Interviewer: The target is a DUF4440 domain-containing protein from Glaesserella.

Target sequence: MNKLLTALFATTILVAPIAQAQTQPTTPVVIKAEKQDETAIRQLINDYAAALKSANPQNVLELYRNDGVLMPSNAPTAQGSAAITATYQHIFSAVGLNLQFDIKEITVNDNVAIVRSISNGTATVKANNTQVPELNRELFVLEKVEGKWKIARYMFNKTE

Starting binder: SLEEVEKGLREGLRVLLKLTQMRIRRLREAGLDSEEILKQVARNYAKGVKAVVKVFEKEVKALQ

Predicted structure:
């Protein structure tokens, strides 16, 4: 009688510590978290497009982490909040932007992500109120900070 | 630290000045005269300084 209970108990012990502890539940939870992160990252890129259209440097700065780096086309690298703000204030003083971002790649690894995109739309040149095509390519390095995705590094240049 | 915030302010103002110099060159190449360049540049520079100072003040407050 006690041998069947001992065998059943030994089988339960053997299965529980090896199979369940090491492999549960990483795959389903990781896939769901990656989909949530990808959705949040797409929203961040859309929010960036809206912030550019708003022509308000504070709306753009809120999407960066505090020690972010901006590498604009044909302009100085801007490191940190004050330099980034100066750069966007300069851009908005010269042009009004209406851009859409076409995301080509999103790679998420834990709290870091890389986004490659192409943006297109129009720039309204404020000096003479003319609209010109605006076409860029972008690389975003994103970091999740306190549960929110932020721009850590951003580089863009004109393609034409 | 206050030292890091102060360095950030200096970097912001340095970038703003460089962008302003580049804008002056571009407007001159576009054929604007000195009076028109001054009007555009002075207004835009003042807005830039105000924006940078606002960030500096926010960062100093966050150290408290």

Designer: All structures here, and all verdicts on whether binding rises, falls or holds, are computed rather than measured.

Interviewer: The first round changes the binder's glycine 12 to alanine. Would this variant lose grip on the target?

Designer: Yes, its predicted grip loosens. Gly12, in helix 1, only grazes the target's Ala82, Ala83 and Ala86. The added methyl group rests against Ala82 and Ala83, but the binder's Val15 loses target Ala83, Leu19 loses target Thr87, and Glu59 loses its hydrogen bond to target Ser81. Even a small side chain seems to push the helices apart. Glycine stays.

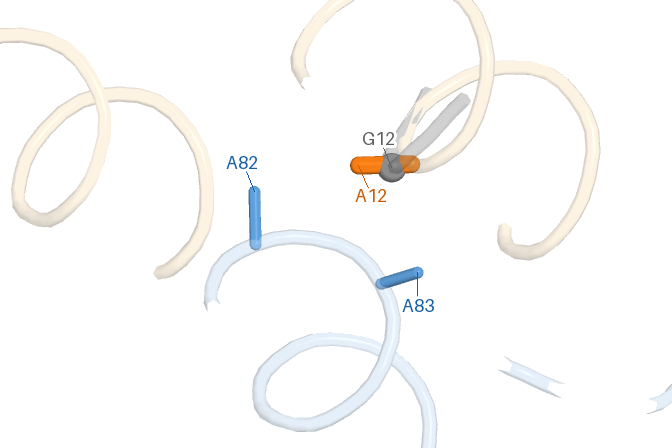
Glycine 12 to alanine beside target Ala82 and Ala83, with the old side chain gray, the new one orange and target residues blue. Each close-up shows one of several predicted models, with close polar atoms joined by dashes; a bond that most other predictions lack is treated as absent in the text.

Interviewer: Is the valine 5 to alanine variant a stronger binder than the parent sequence?

Designer: No, it is predicted to be far weaker. Val5, early in helix 1, has no steady contact with the target, yet the variant finds no reliable binding arrangement. Valine may support the binder's own fold, but the contacts don't establish that.

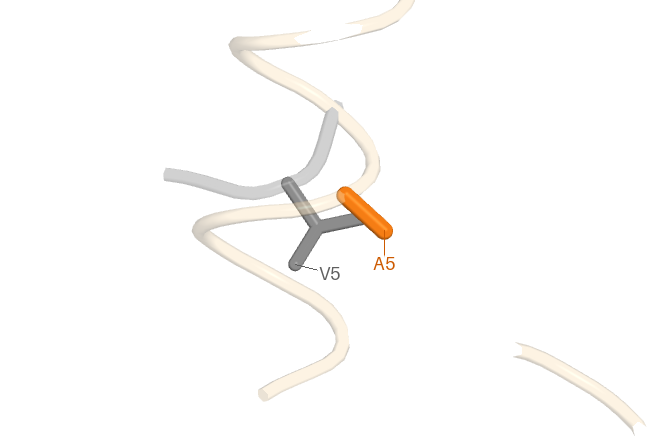
Valine 5 to alanine, with no target residue close enough to show.

Interviewer: Can you tell me whether arginine 10 to glutamate damages the interface?

Designer: Yes, predicted binding suffers badly. Arg10, in helix 1, also makes no lasting target contact, but reversing its charge leaves the binder's placement uncertain. The contacts offer no explanation, and arginine stays.

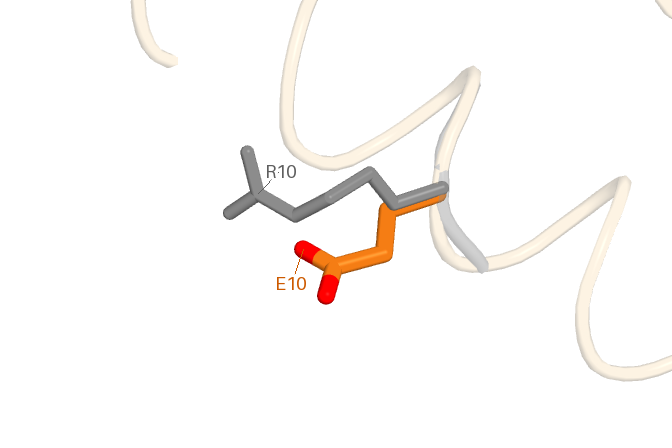
Arginine 10 to glutamate, overlaid on the parent's pose, with no target residue in range.

Interviewer: Would leucine 19 to methionine cost the binder its grip?

Designer: Yes, the modelled grip loosens greatly. Leu19, in helix 1, nestles against the target's Pro76, Thr87 and His90, while the methionine variant has no dependable pose. Both residues are hydrophobic, so I infer that leucine's compact, branched shape matters.

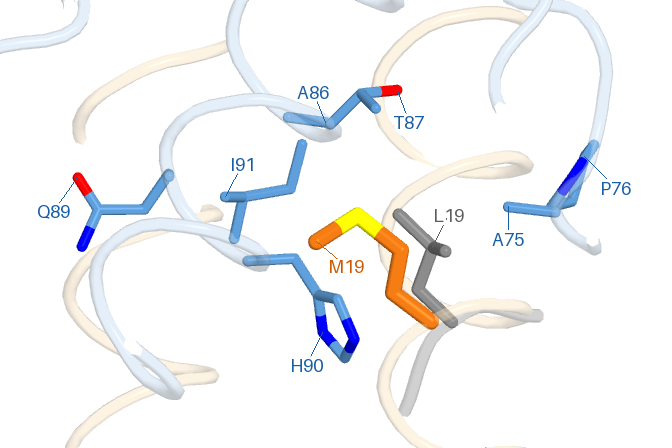
Leucine 19 to methionine, overlaid on the parent's pose, near target Pro76, Thr87 and His90.

Interviewer: Does glutamate 11 to arginine make a stronger binder?

Designer: Yes, stronger in the prediction. Glu11, in helix 1, merely brushes the target's Thr77, Gln79 and Ala83, whereas arginine lies against Gln79. Its longer side chain probably reaches that loop more easily. The binder's Arg23 stops packing against target Ser93 and Ala94, but the balance is favorable, and this variant becomes the parent sequence.

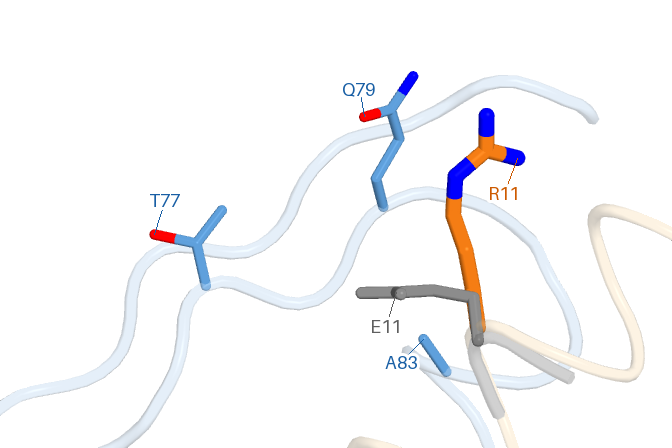
Glutamate 11 to arginine near target Thr77, Gln79 and Ala83.

Interviewer: Does arginine 23 to tyrosine harm the interface?

Designer: No, binding is expected to benefit. Arg23, further along helix 1, packs against the target's His90 and hydrogen bonds to Ser93 and to His90, including its backbone. Tyrosine gives up those bonds and keeps the packing on His90. A flat, rigid ring may suit the histidine better than a flexible, charged chain does. Tyr23 joins Arg11 in the parent sequence.

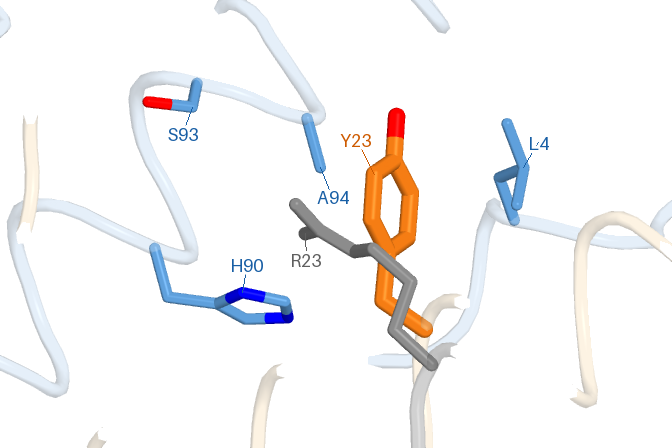
Arginine 23 to tyrosine near target His90, Ser93 and Ala94.

Interviewer: If glutamate 59 to threonine were made, would the grip slip?

Designer: Yes, it is predicted to loosen. Glu59, in helix 2, only skims the target's Ser81 in this parent, and threonine makes no steady contact at all. It may be too short to reach, and it is also less suited to a helix. Glutamate stays.

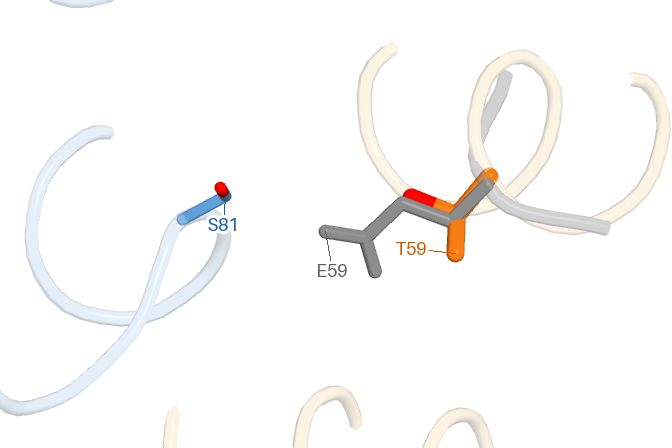
Glutamate 59 to threonine beside target Ser81.

Interviewer: Is the lysine 39 to glutamate variant stronger than the parent sequence?

Designer: Yes, it is computed to be stronger. Neither residue at this helix 2 position touches the target consistently. Elsewhere, the binder's Leu16 gains packing on target Ala86 and its loop residue Leu32 reaches target Asn128, while Ala51 leaves target Gln89. The charge reversal may alter how the binder sits, though the effect is indirect and its cause unclear. Glu39 is carried forward with Arg11 and Tyr23.

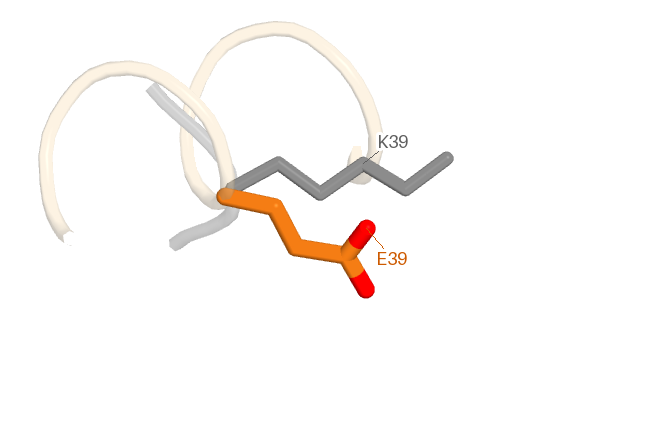
Lysine 39 to glutamate, with no target residue near enough to draw.

Interviewer: Would tyrosine 23 to proline damage the interface?

Designer: Yes, modelled binding suffers severely. In this parent, Tyr23 rests on the target's His90 and Ala94. With proline, no convincing complex emerges. It removes the aromatic ring and cannot donate a backbone hydrogen bond, so it probably distorts helix 1 as well.

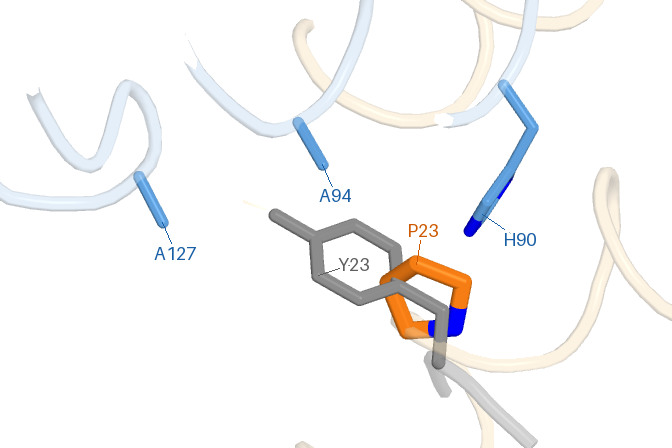
Tyrosine 23 to proline, overlaid on the parent's pose, near target His90, Ala94 and Ala127.

Interviewer: And would the binder lose grip with tyrosine 23 to isoleucine?

Designer: Yes, a great deal of its predicted grip. Isoleucine scarcely reaches the target's His90 and misses Ala94. The binder's Met22 picks up target Pro76 and Ala51 regains target Gln89, but Leu16, Leu19 and Leu32 lose target Ala86, Thr87 and Asn128, respectively. Being hydrophobic is apparently not enough without the ring's reach and breadth. Tyrosine stays.

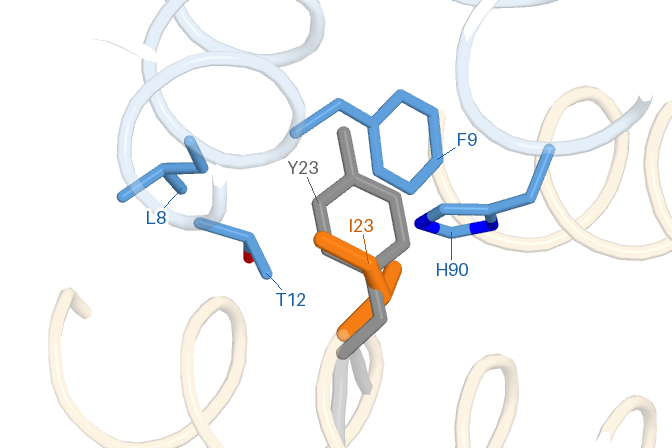
Tyrosine 23 to isoleucine, with the parent overlaid on the new pose, near target Leu8, Phe9, Thr12 and His90.

Interviewer: Does lysine 54 to valine give a stronger binder?

Designer: No, the two are about equivalent in the prediction. Neither lysine nor valine at this helix 2 position holds a steady target contact, which fits the lack of effect. The parent sequence keeps its lysine.

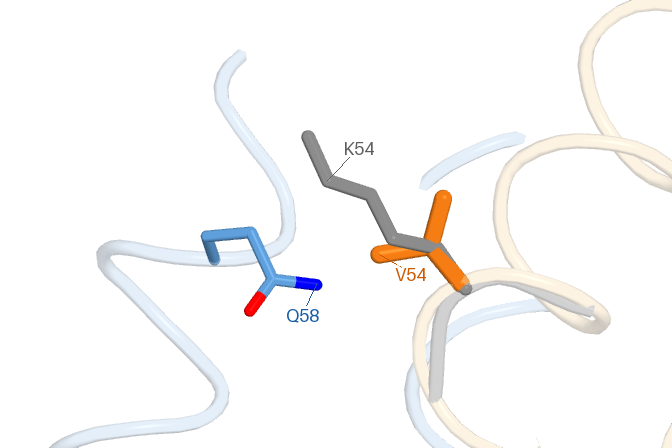
Lysine 54 to valine near target Gln58.

Interviewer: Can you say whether glycine 12 to leucine hurts the interface?

Designer: Yes, binding is expected to suffer greatly. Where glycine lightly meets the target's Ala82, Ala83 and Ala86, leucine leaves the binder without a trustworthy pose. Together with the alanine result, this suggests there is almost no room for a side chain here.

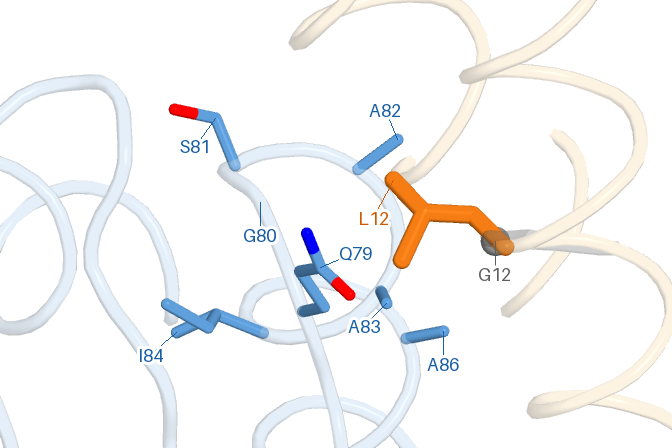
Glycine 12 to leucine, overlaid on the parent's pose, near target Ala82, Ala83 and Ala86.

Interviewer: Would changing tyrosine 23 to arginine, the starting residue, loosen the grip?

Designer: Yes, the computed grip loosens sharply. Arginine still lies against the target's His90 but not Ala94, and the binder's Leu16 and Leu32 lose target Ala86 and Asn128. Tyrosine is thus favored over arginine both with and without Glu39, and it stays.

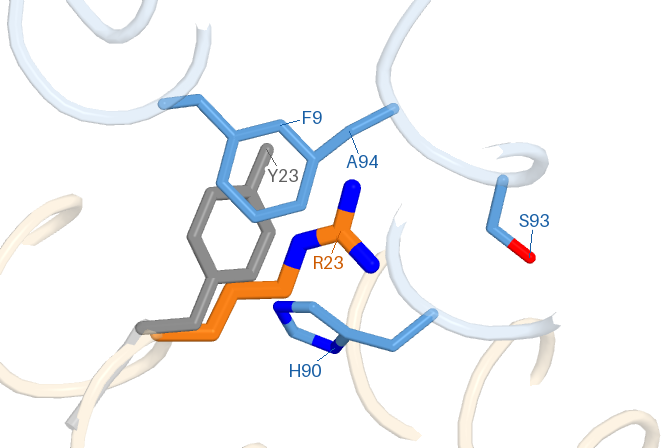
Tyrosine 23 to arginine, with the parent overlaid on the new pose, near target Phe9, His90, Ser93 and Ala94.

Interviewer: Is the leucine 19 to tyrosine variant a stronger binder?

Designer: No, it is predicted to be much weaker. Tyrosine keeps leucine's contacts with the target's Pro76, Thr87 and His90 and adds Ala75, while the binder's Asn44 gains a hydrogen bond to target Ser93. However, Leu16, Leu32 and Lys47 come away from target Ala86, Asn128 and Gln89, respectively. The larger ring may lever the binder out of place. As with methionine, the site seems to prefer leucine's shape.

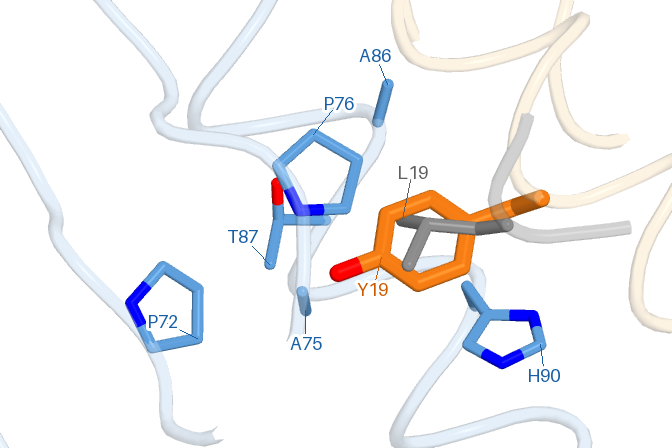
Leucine 19 to tyrosine near target Ala75, Pro76, Thr87 and His90.

Interviewer: Does asparagine 44 to histidine damage the interface?

Designer: Yes, predicted binding suffers heavily. Asn44, in helix 2, sits against the target's Ser93. Histidine keeps that contact and adds packing and a hydrogen bond with target His90, and the binder's Ala51 gains target Gln89. But Leu16 loses target Ala86, Tyr23 loses target Ala94 and Leu32 loses target Asn128. The extra bulk seems to buy local contacts at the expense of the wider fit, so asparagine stays.

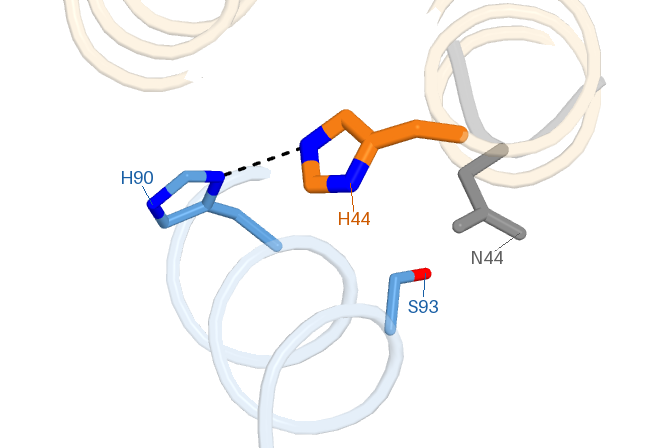
Asparagine 44 to histidine beside target His90 and Ser93.

Interviewer: Would the asparagine 44 to glutamine variant lose grip?

Designer: Yes, its modelled grip loosens, though less than with histidine. Glutamine still packs against the target's Ser93. The binder's Ala51 gains target Gln89 and Glu59 hydrogen bonds to target Ser81, but Leu16, Tyr23 and Leu32 suffer the same losses as with histidine. Both replacements are larger than asparagine, which suggests that space is limited.

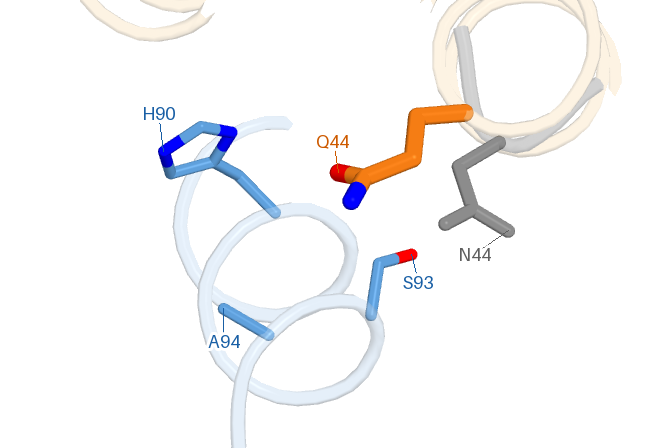
Asparagine 44 to glutamine near target His90, Ser93 and Ala94.

Interviewer: Which design comes out best overall?

Designer: The one combining glutamate 11 to arginine, arginine 23 to tyrosine and lysine 39 to glutamate. It is predicted to bind far better than the starting binder, and its interface is modelled with confidence.

Final sequence: SLEEVEKGLRRGLRVLLKLTQMYIRRLREAGLDSEEILEQVARNYAKGVKAVVKVFEKEVKALQ

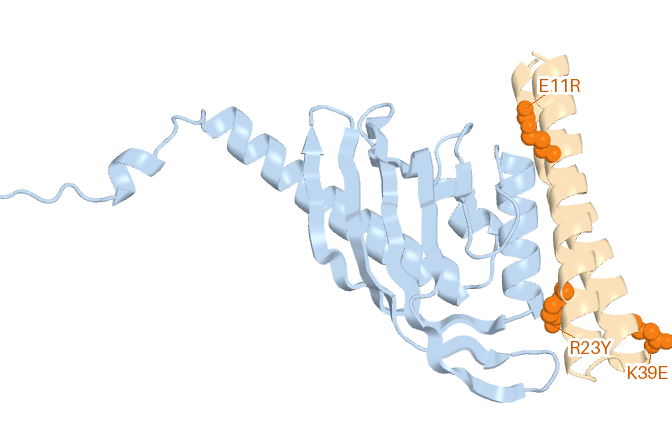
The whole final complex, with the target pale blue, the binder pale orange and side chains that differ from the start as orange spheres.

Interviewer: What does this target want from a binder?

Designer: The predictions favor two helices fitted closely against the target's helical stretch from Ser81 to Ala94. On the binder's helix 1, they favor glycine at 12, with the hydrophobic Val15 and Leu16 covering target Ala83 and Ala86. Position 19 does best with leucine, against target Pro76, Thr87 and His90, and position 23 with tyrosine's ring, against target His90 and Ala94. Long side chains reach the target's loops: Arg11 to Gln79, Lys18 to Pro76 and Arg26 to the backbone of Asn74, by a hydrogen bond. The binder's own loop places Leu32 against target Asn128.

On helix 2, the preferred design sets a small, polar Asn44 against target Ser93, Lys47 against Gln89, Val52 against Ala86, and Val55 against Ser81, Ala82 and Thr85. Of the contacting residues, only those at 11, 12, 19, 23 and 44 are tested by replacement. Val5, Arg10, Glu39 and Glu59 are also favored, despite little or no direct contact.

The predictions argue against added bulk at 12 or 44, methionine or tyrosine at 19, and proline, isoleucine or arginine at 23. Above all, they discourage gaining a contact at one position by unseating the rest of the binder.